The nanobody covers an exposed, rather acidic β-strand of BolA, a DNA-binding transcriptional regulator from Acetobacteraceae, along with the helices and loops beside it. The structures described here, like every gain, loss or tie in binding, are computed rather than measured.

Target: MGKSQMRLNRMKKIVETALAPQEMAIEDESHRHAHHSAVKHAEIGGGETHYRMVIVSQKFMGMNRVQRSRLVHELLREEFTTGLHALALTLKTPEEYESLPKIRP

Starting nanobody: QVQLQESGGGLVQAGGSLRLSCTTSGLTFDPPGISWFRQAPGEEREFVGAIRRLSGRTDYADSVKGRFTISRDNAKNTFYLQMNSLKTEDTAVYYCAALEAFRDARSLDAKYWGQGTQVTVSS

Backbone model:
Amino acid sequence: MGKSQMRLNRMKKIVETALAPQEMAIEDESHRHAHHSAVKHAEIGGGETHYRMVIVSQKFMGMNRVQRSRLVHELLREEFTTGLHALALTLKTPEEYESLPKIRP
Amino acid sequence: QVQLQESGGGLVQAGGSLRLSCTTSGLTFDPPGISWFRQAPGEEREFVGAIRRLSGRTDYADSVKGRFTISRDNAKNTFYLQMNSLKTEDTAVYYCAALEAFRDARSLDAKYWGQGTQVTVSS
Repeated sequence: MGKSQMRLNRMKKIVETALAPQEMAIEDESHRHAHHSAVKHAEIGGGETHYRMVIVSQKFMGMNRVQRSRLVHELLREEFTTGLHALALTLKTPEEYESLPKIRP
Repeated sequence: QVQLQESGGGLVQAGGSLRLSCTTSGLTFDPPGISWFRQAPGEEREFVGAIRRLSGRTDYADSVKGRFTISRDNAKNTFYLQMNSLKTEDTAVYYCAALEAFRDARSLDAKYWGQGTQVTVSS
């Protein structure tokens, strides 16, 4: 992993350690927000502000959507103090993720 | 920007072996797994196999089972396709693709593809 992926790699390790996920995807989507004024002032780190995450973990069992989001935001709160601006989260148990829709009318 | 780079292609005799690599550079995406596809001239891309990044579980097309092995080196952000007992019908351009979700491993709708590496198996 190169230097340009330091926040991604830190967050990956934090989530893997805390949630032992069965599946995980992280994408830096900062380029979609590059015109945002806060991002413009972070010239060197014009990236690393907006991420999309999919986390599939059995540890979400018994938790509702708000509880899951709070847990992930708490795990990553230090990143919000150093430039993380937003997370787009998909947080599922393996059972929920495998049953995502093939529902037809 | 996500870039996938295949390497390791070349000319090999039937019955021989070859190892392909798939690496990412400038990566802004850490995928749940990758798939290997191949495309012979005049044919559609076809699924070869896939590996889950976290568990290492693999899935293979029937035509390559027992001959091809996919592995990973997470420290190097690199995936490998070991091809043994190669046949002339294995001749193709081989592509790696980064999955958005592993359930789509066999789909040609992958968002991130490498440029491909040529494998030619001579009789």

Numbering is sequential along each chain, and all mutations are in the binder. CDR1 follows the target's strand around Ile26 to Asp28, CDR2 sits near its Glu16 and Glu23, and CDR3 reaches toward its C-terminal region.

## Round 1: Asp30Lys

Asp30, in CDR1, forms a salt bridge with the target's Lys12 and a backbone hydrogen bond with its Ile26. Put simply, Asp30Lys is predicted to make the binder stick far less tightly. No reliable pose emerges, probably because the salt bridge gives way to two positive charges facing each other.

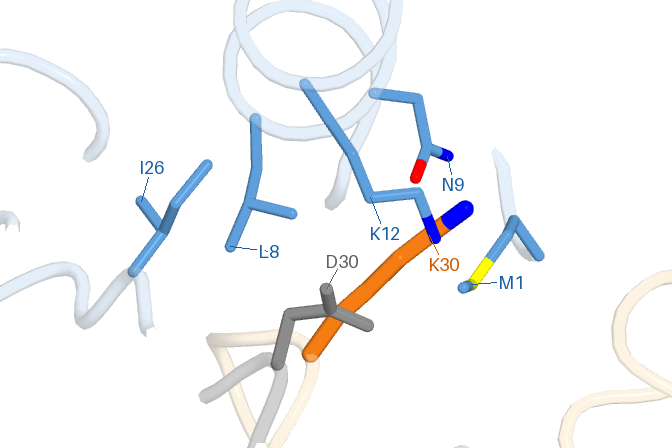
Asp30Lys overlaid on the earlier pose near target Lys12 and Ile26, with the old side chain gray, the new one orange and target residues blue. These views use one predicted model apiece and draw its polar contacts as dashes; the discussion ignores those that don't recur across predictions.

## Round 2: Thr28Pro

Back in the starting design, Thr28 lies against the target's Asp28, and their backbones are hydrogen bonded. Thr28Pro brings a large loss in predicted affinity, and the binder cannot be placed with confidence. Proline has no amide hydrogen and restricts the main chain, either of which could upset this pairing.

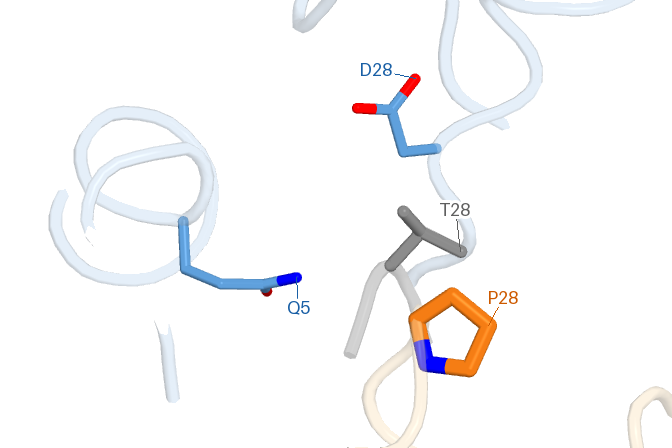
Thr28Pro with target Gln5 and Asp28.

## Round 3: Phe29Tyr and Leu54Glu

Phe29 rests on the target's Glu27, while Leu54, in CDR2, covers its Pro21 and Glu23. With both mutations, affinity will probably fall sharply. The model finds no convincing pose. A new carboxylate beside target Glu23 is a plausible cause, but its effect cannot be separated from the tyrosine's.

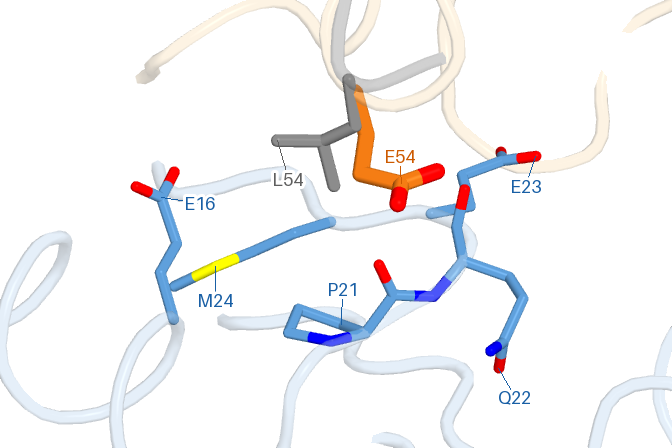
Leu54Glu overlaid on the earlier pose near target Glu16, Pro21 and Glu23.

## Round 4: Asp30Thr and Lys111Thr

This round replaces Asp30, the partner of target Lys12, and CDR3's Lys111, which sits near the like-charged target Arg32. The call for the pair is that predicted binding is far down, with no dependable pose. Any relief of repulsion may be outweighed by losing the salt bridge, though neither threonine is tested alone.

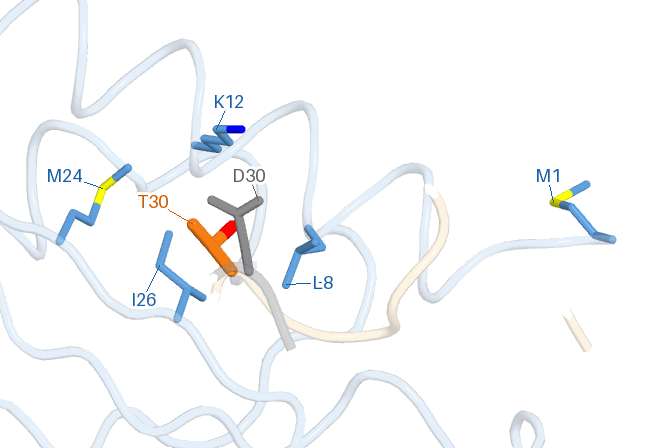
Asp30Thr with target Leu8, Lys12 and Ile26.

## Round 5: Ala101Lys

Ala101, in CDR3, only grazes the target's Glu23 and Tyr97. Ala101Lys is expected to make the binder hold on much more weakly. Its position on the target becomes uncertain. Although a lysine might pair with that glutamate, I suspect the surroundings are too nonpolar for a charge.

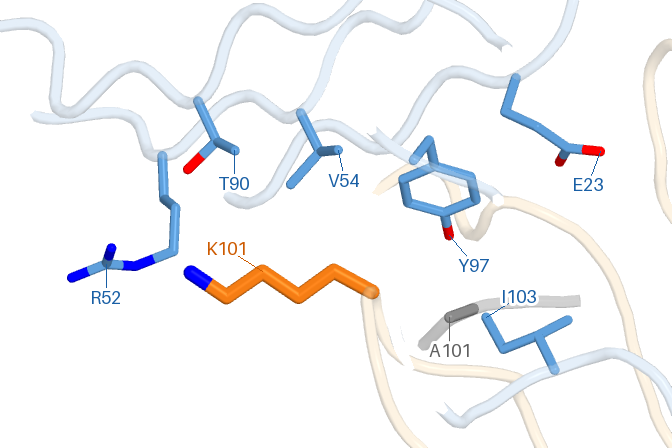
Ala101Lys with target Glu23, Val54 and Tyr97.

## Round 6: Thr28Ile

Thr28, paired with the target's Asp28, now trades its hydroxyl for more hydrocarbon. The result is a steep loss in predicted affinity, without a trustworthy pose. Isoleucine is β-branched like threonine and can make the same backbone bonds, so the contacts leave this unexplained.

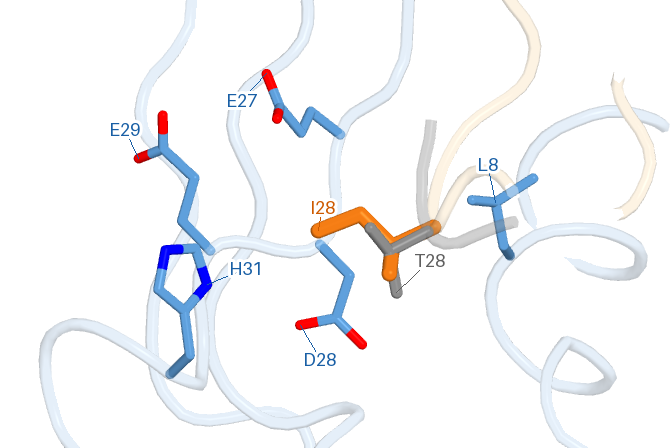
Thr28Ile overlaid on the earlier pose near target Leu8, Glu27 and Asp28.

## Round 7: Ala101Leu

Ala101, with its light touch on target Glu23 and Tyr97, becomes leucine. In this case affinity will probably increase, and the variant becomes the best design so far.

Leu101 packs against the target's Glu23, Met24, Val54 and Tyr97, and makes a backbone hydrogen bond to that tyrosine. The binder's Arg52 also gains a hydrogen bond to Tyr97, while moving near the positive target Lys102. Leucine seems to fill a largely hydrophobic space that alanine leaves empty.

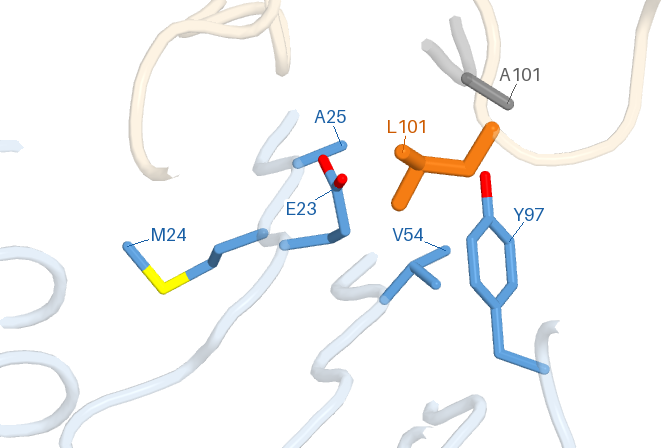
Ala101Leu with target Glu23, Met24, Val54 and Tyr97.

## Round 8: Phe29Arg and Asp30Gln

With Leu101 carried forward, two CDR1 neighbors change: Phe29, which lies on target Glu27, and Asp30, which pairs with target Lys12. The prediction is that binding is far down, and no clear pose remains. Glutamine cannot form the salt bridge, which fits the earlier Asp30 variants, but the arginine may contribute too.

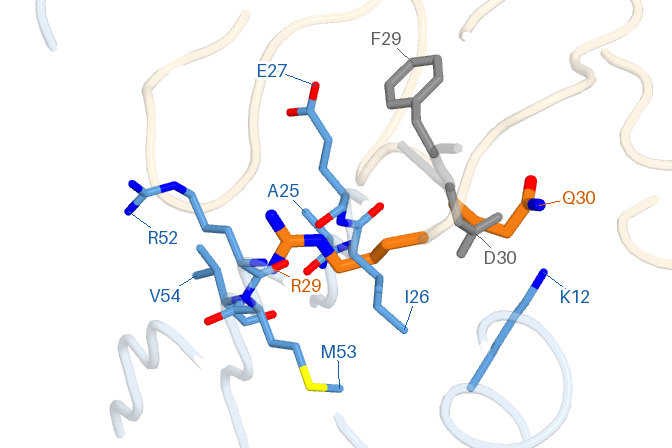
Phe29Arg and Asp30Gln overlaid on the earlier pose near target Lys12, Ile26 and Glu27.

## Round 9: Ser55Asp and Arg103Tyr

Ser55, in CDR2, brushes the target's Gln22 and Glu23, and Arg103, in CDR3, leans on its Ile103. Together the mutations are predicted to loosen the binder's grip greatly. There is no credible pose to inspect. Both make the binder more negative against an acidic surface, and the aspartate would lie near target Glu23, but either could be responsible.

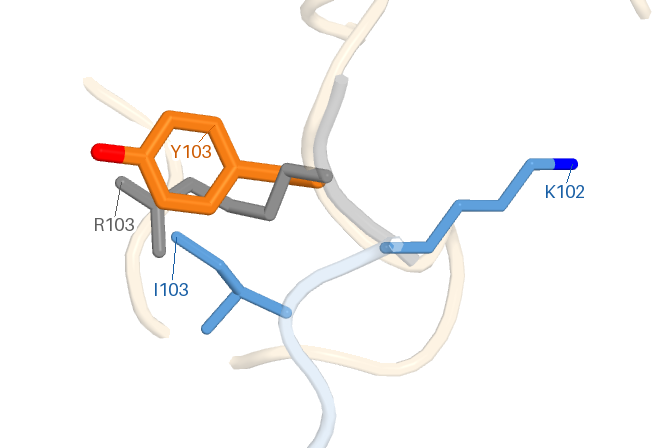
Arg103Tyr with target Lys102 and Ile103.

## Round 10: Thr28Tyr and Phe102Asn

Thr28 pairs with target Asp28. In the best design so far, CDR3's Phe102 nestles among the target's Val54, Thr90, Tyr97 and Leu100, with a backbone bond to its Ile103. This variant shows a loss in predicted affinity.

Tyr28 keeps the backbone pairing and also reaches target Gly46. Asn102 retains its backbone bond but none of the ring's packing, and the binder's Arg103 and Asp104 lose contacts with the target's tail. Stripping a hydrophobic patch of its partner is the likelier cause, although the mutations are not separated.

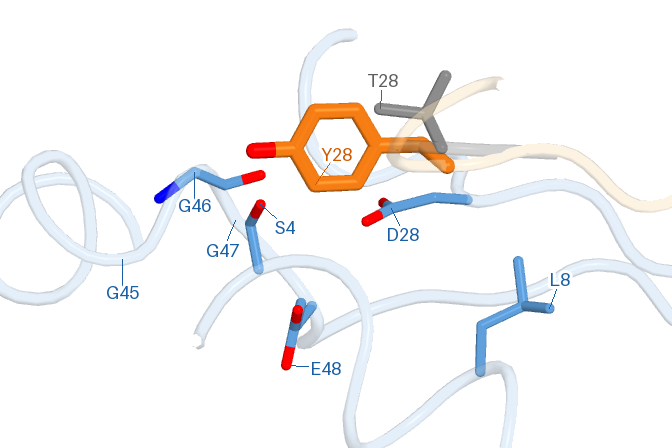
Thr28Tyr with target Asp28 and Gly46.

## Round 11: Leu27Ile and Leu101Trp

Leu27, in CDR1, just reaches the target's Gln5 and Leu8, whereas Leu101 is well seated against its Glu23, Met24, Val54 and Tyr97. Given both changes, affinity will probably drop a long way.

Ile27 makes the same faint contacts. Trp101 touches target Val54, Val56 and Tyr97 but gives up Glu23, Met24 and the backbone hydrogen bond. The binder's Phe102 also leaves target Val54, and its Arg57 loses a salt bridge to target Glu98. The indole looks too bulky, though it is not tested alone.

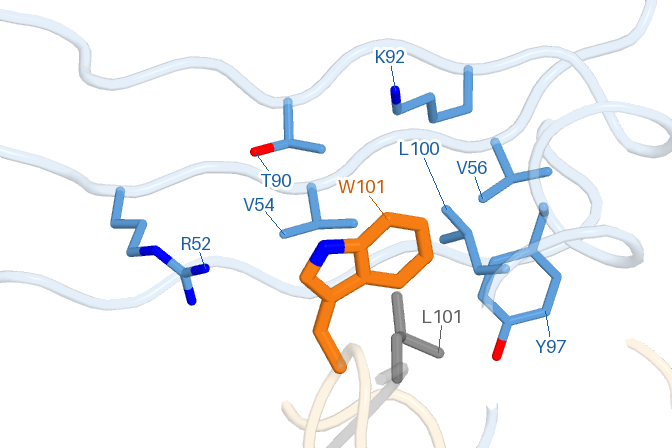
Leu101Trp with target Val54, Val56 and Tyr97.

## Round 12: Leu54Met and Lys111Ile

Leu54 now spans the target's Pro21 through Met24, and Lys111 remains near its Arg32. Here the computed verdict is that binding is far down, with no settled pose. Methionine is a mild substitution and isoleucine removes an apparent repulsion, so these contacts offer little explanation.

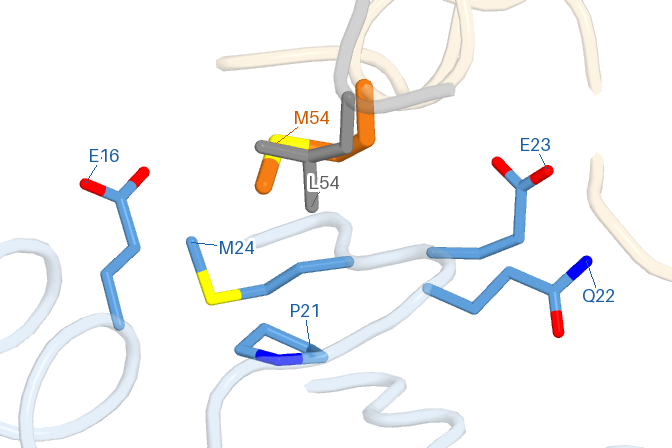
Leu54Met with target Pro21, Gln22, Glu23 and Met24.

## Round 13: Phe29Leu and Arg53Lys

Phe29 sits on target Glu27. Arg53, in CDR2, forms a salt bridge with the target's Glu16 but is also close to its Lys12. The pair is predicted to make the binder stick more tightly, giving a new best design so far.

Leu29 still rests on Glu27, while Lys53 loses the salt bridge and stays near Lys12. The binder's Leu54 and Leu101 also slip off target Met24. These contacts do not account for the gain, and neither mutation can be credited individually.

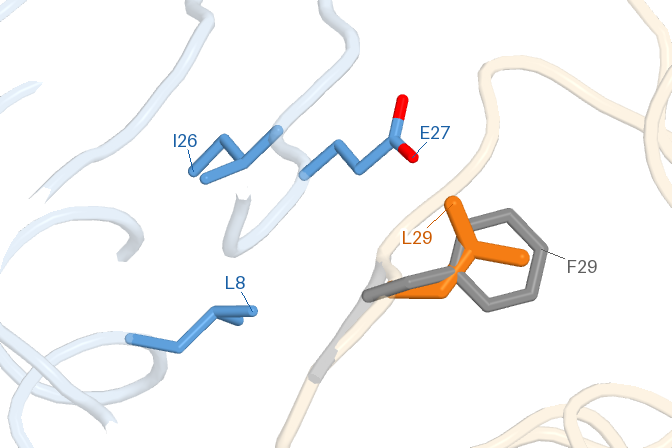
Phe29Leu with target Leu8, Ile26 and Glu27.

## Round 14: Leu101Ser

The design now carries Leu29, Lys53 and Leu101, the last packed against target Glu23, Val54 and Tyr97. Leu101Ser gives a loss in predicted affinity. Serine hydrogen bonds to Glu23, touches Val54 and keeps the backbone bond to Tyr97, but no longer packs against that tyrosine. A new polar bond apparently cannot replace leucine's hydrophobic bulk.

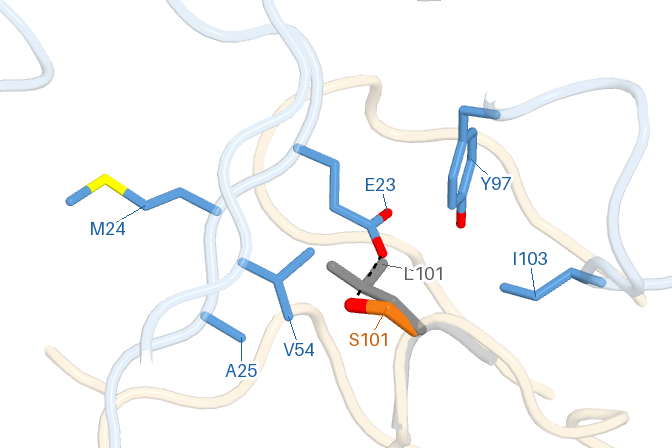
Leu101Ser with target Glu23, Val54 and Tyr97.

## Round 15: Ala105Gly

Ala105, in CDR3, has no lasting contact with the target. With glycine there, affinity will probably decrease. Gly105 makes no steady contact either, but the binder's Lys111 loses a salt bridge it has by now formed with target Glu27, while its Arg103 picks up packing on target Ile103. A more flexible loop may hold its contacting residues less well.

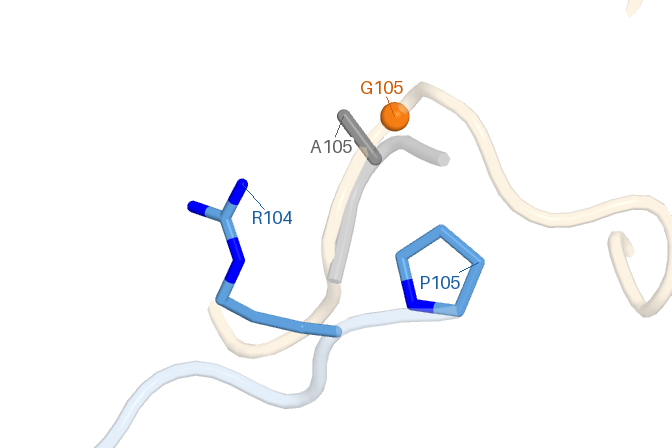
Ala105Gly with target Arg104 and Pro105.

## Round 16: Leu27Phe and Leu101Phe

Leu27 now lies against the target's Met6, and Leu101 against its Glu23, Val54 and Tyr97. The call for the two phenylalanines is that predicted binding is far down. No firm pose is found. Crowding at position 101 would agree with the tryptophan variant, but both also alter Leu27.

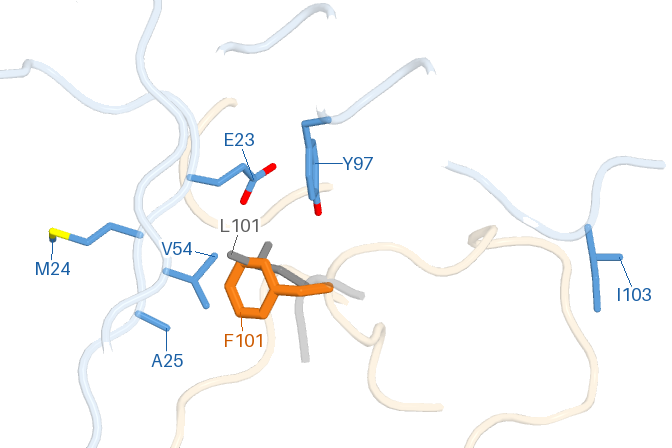
Leu101Phe with target Glu23, Val54 and Tyr97.

## What this surface asks of a binder

The best design overall comes from round 13 and carries Phe29Leu, Arg53Lys and Ala101Leu. It is predicted to bind far better than the starting nanobody, with moderate confidence in the modelled interface.

Final nanobody: QVQLQESGGGLVQAGGSLRLSCTTSGLTLDPPGISWFRQAPGEEREFVGAIRKLSGRTDYADSVKGRFTISRDNAKNTFYLQMNSLKTEDTAVYYCAALELFRDARSLDAKYWGQGTQVTVSS

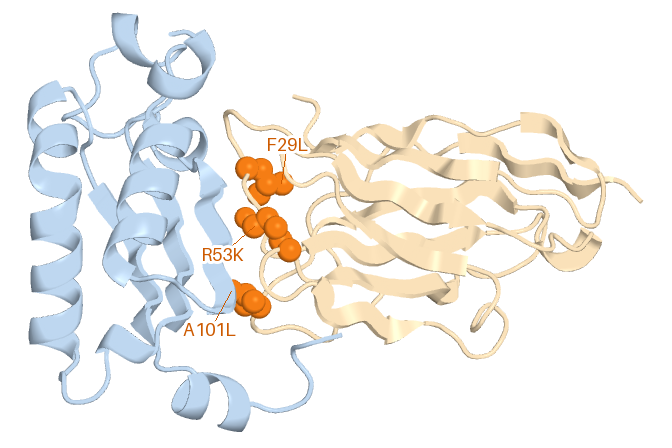
The final complex, with the target pale blue, the binder pale orange and side chains that differ from the start as orange spheres.

Along the target's strand, the predictions favor a CDR1 that keeps its backbone bonds to Ile26 and Asp28, with threonine at binder position 28 and aspartate at 30 facing target Lys12. Leucine at 29 and lysine at 53 are favored as a pair.

At the patch around target Val54 and Tyr97, they favor a medium-sized aliphatic side chain at binder position 101, with leucine the best tried, and, less certainly, phenylalanine at 102. Around these, the binder's Leu54 covers target Pro21 to Glu23, its Arg52 pairs with target Glu23, and its Lys111 and Tyr112 engage target Glu27.

The predictions argue against removing the charge at binder position 30, proline or isoleucine at 28, lysine or serine at 101, and glycine at 105. On the weaker evidence of paired mutations, they also discourage aromatic rings at 101, acids at 54 or 55, and replacing Lys111.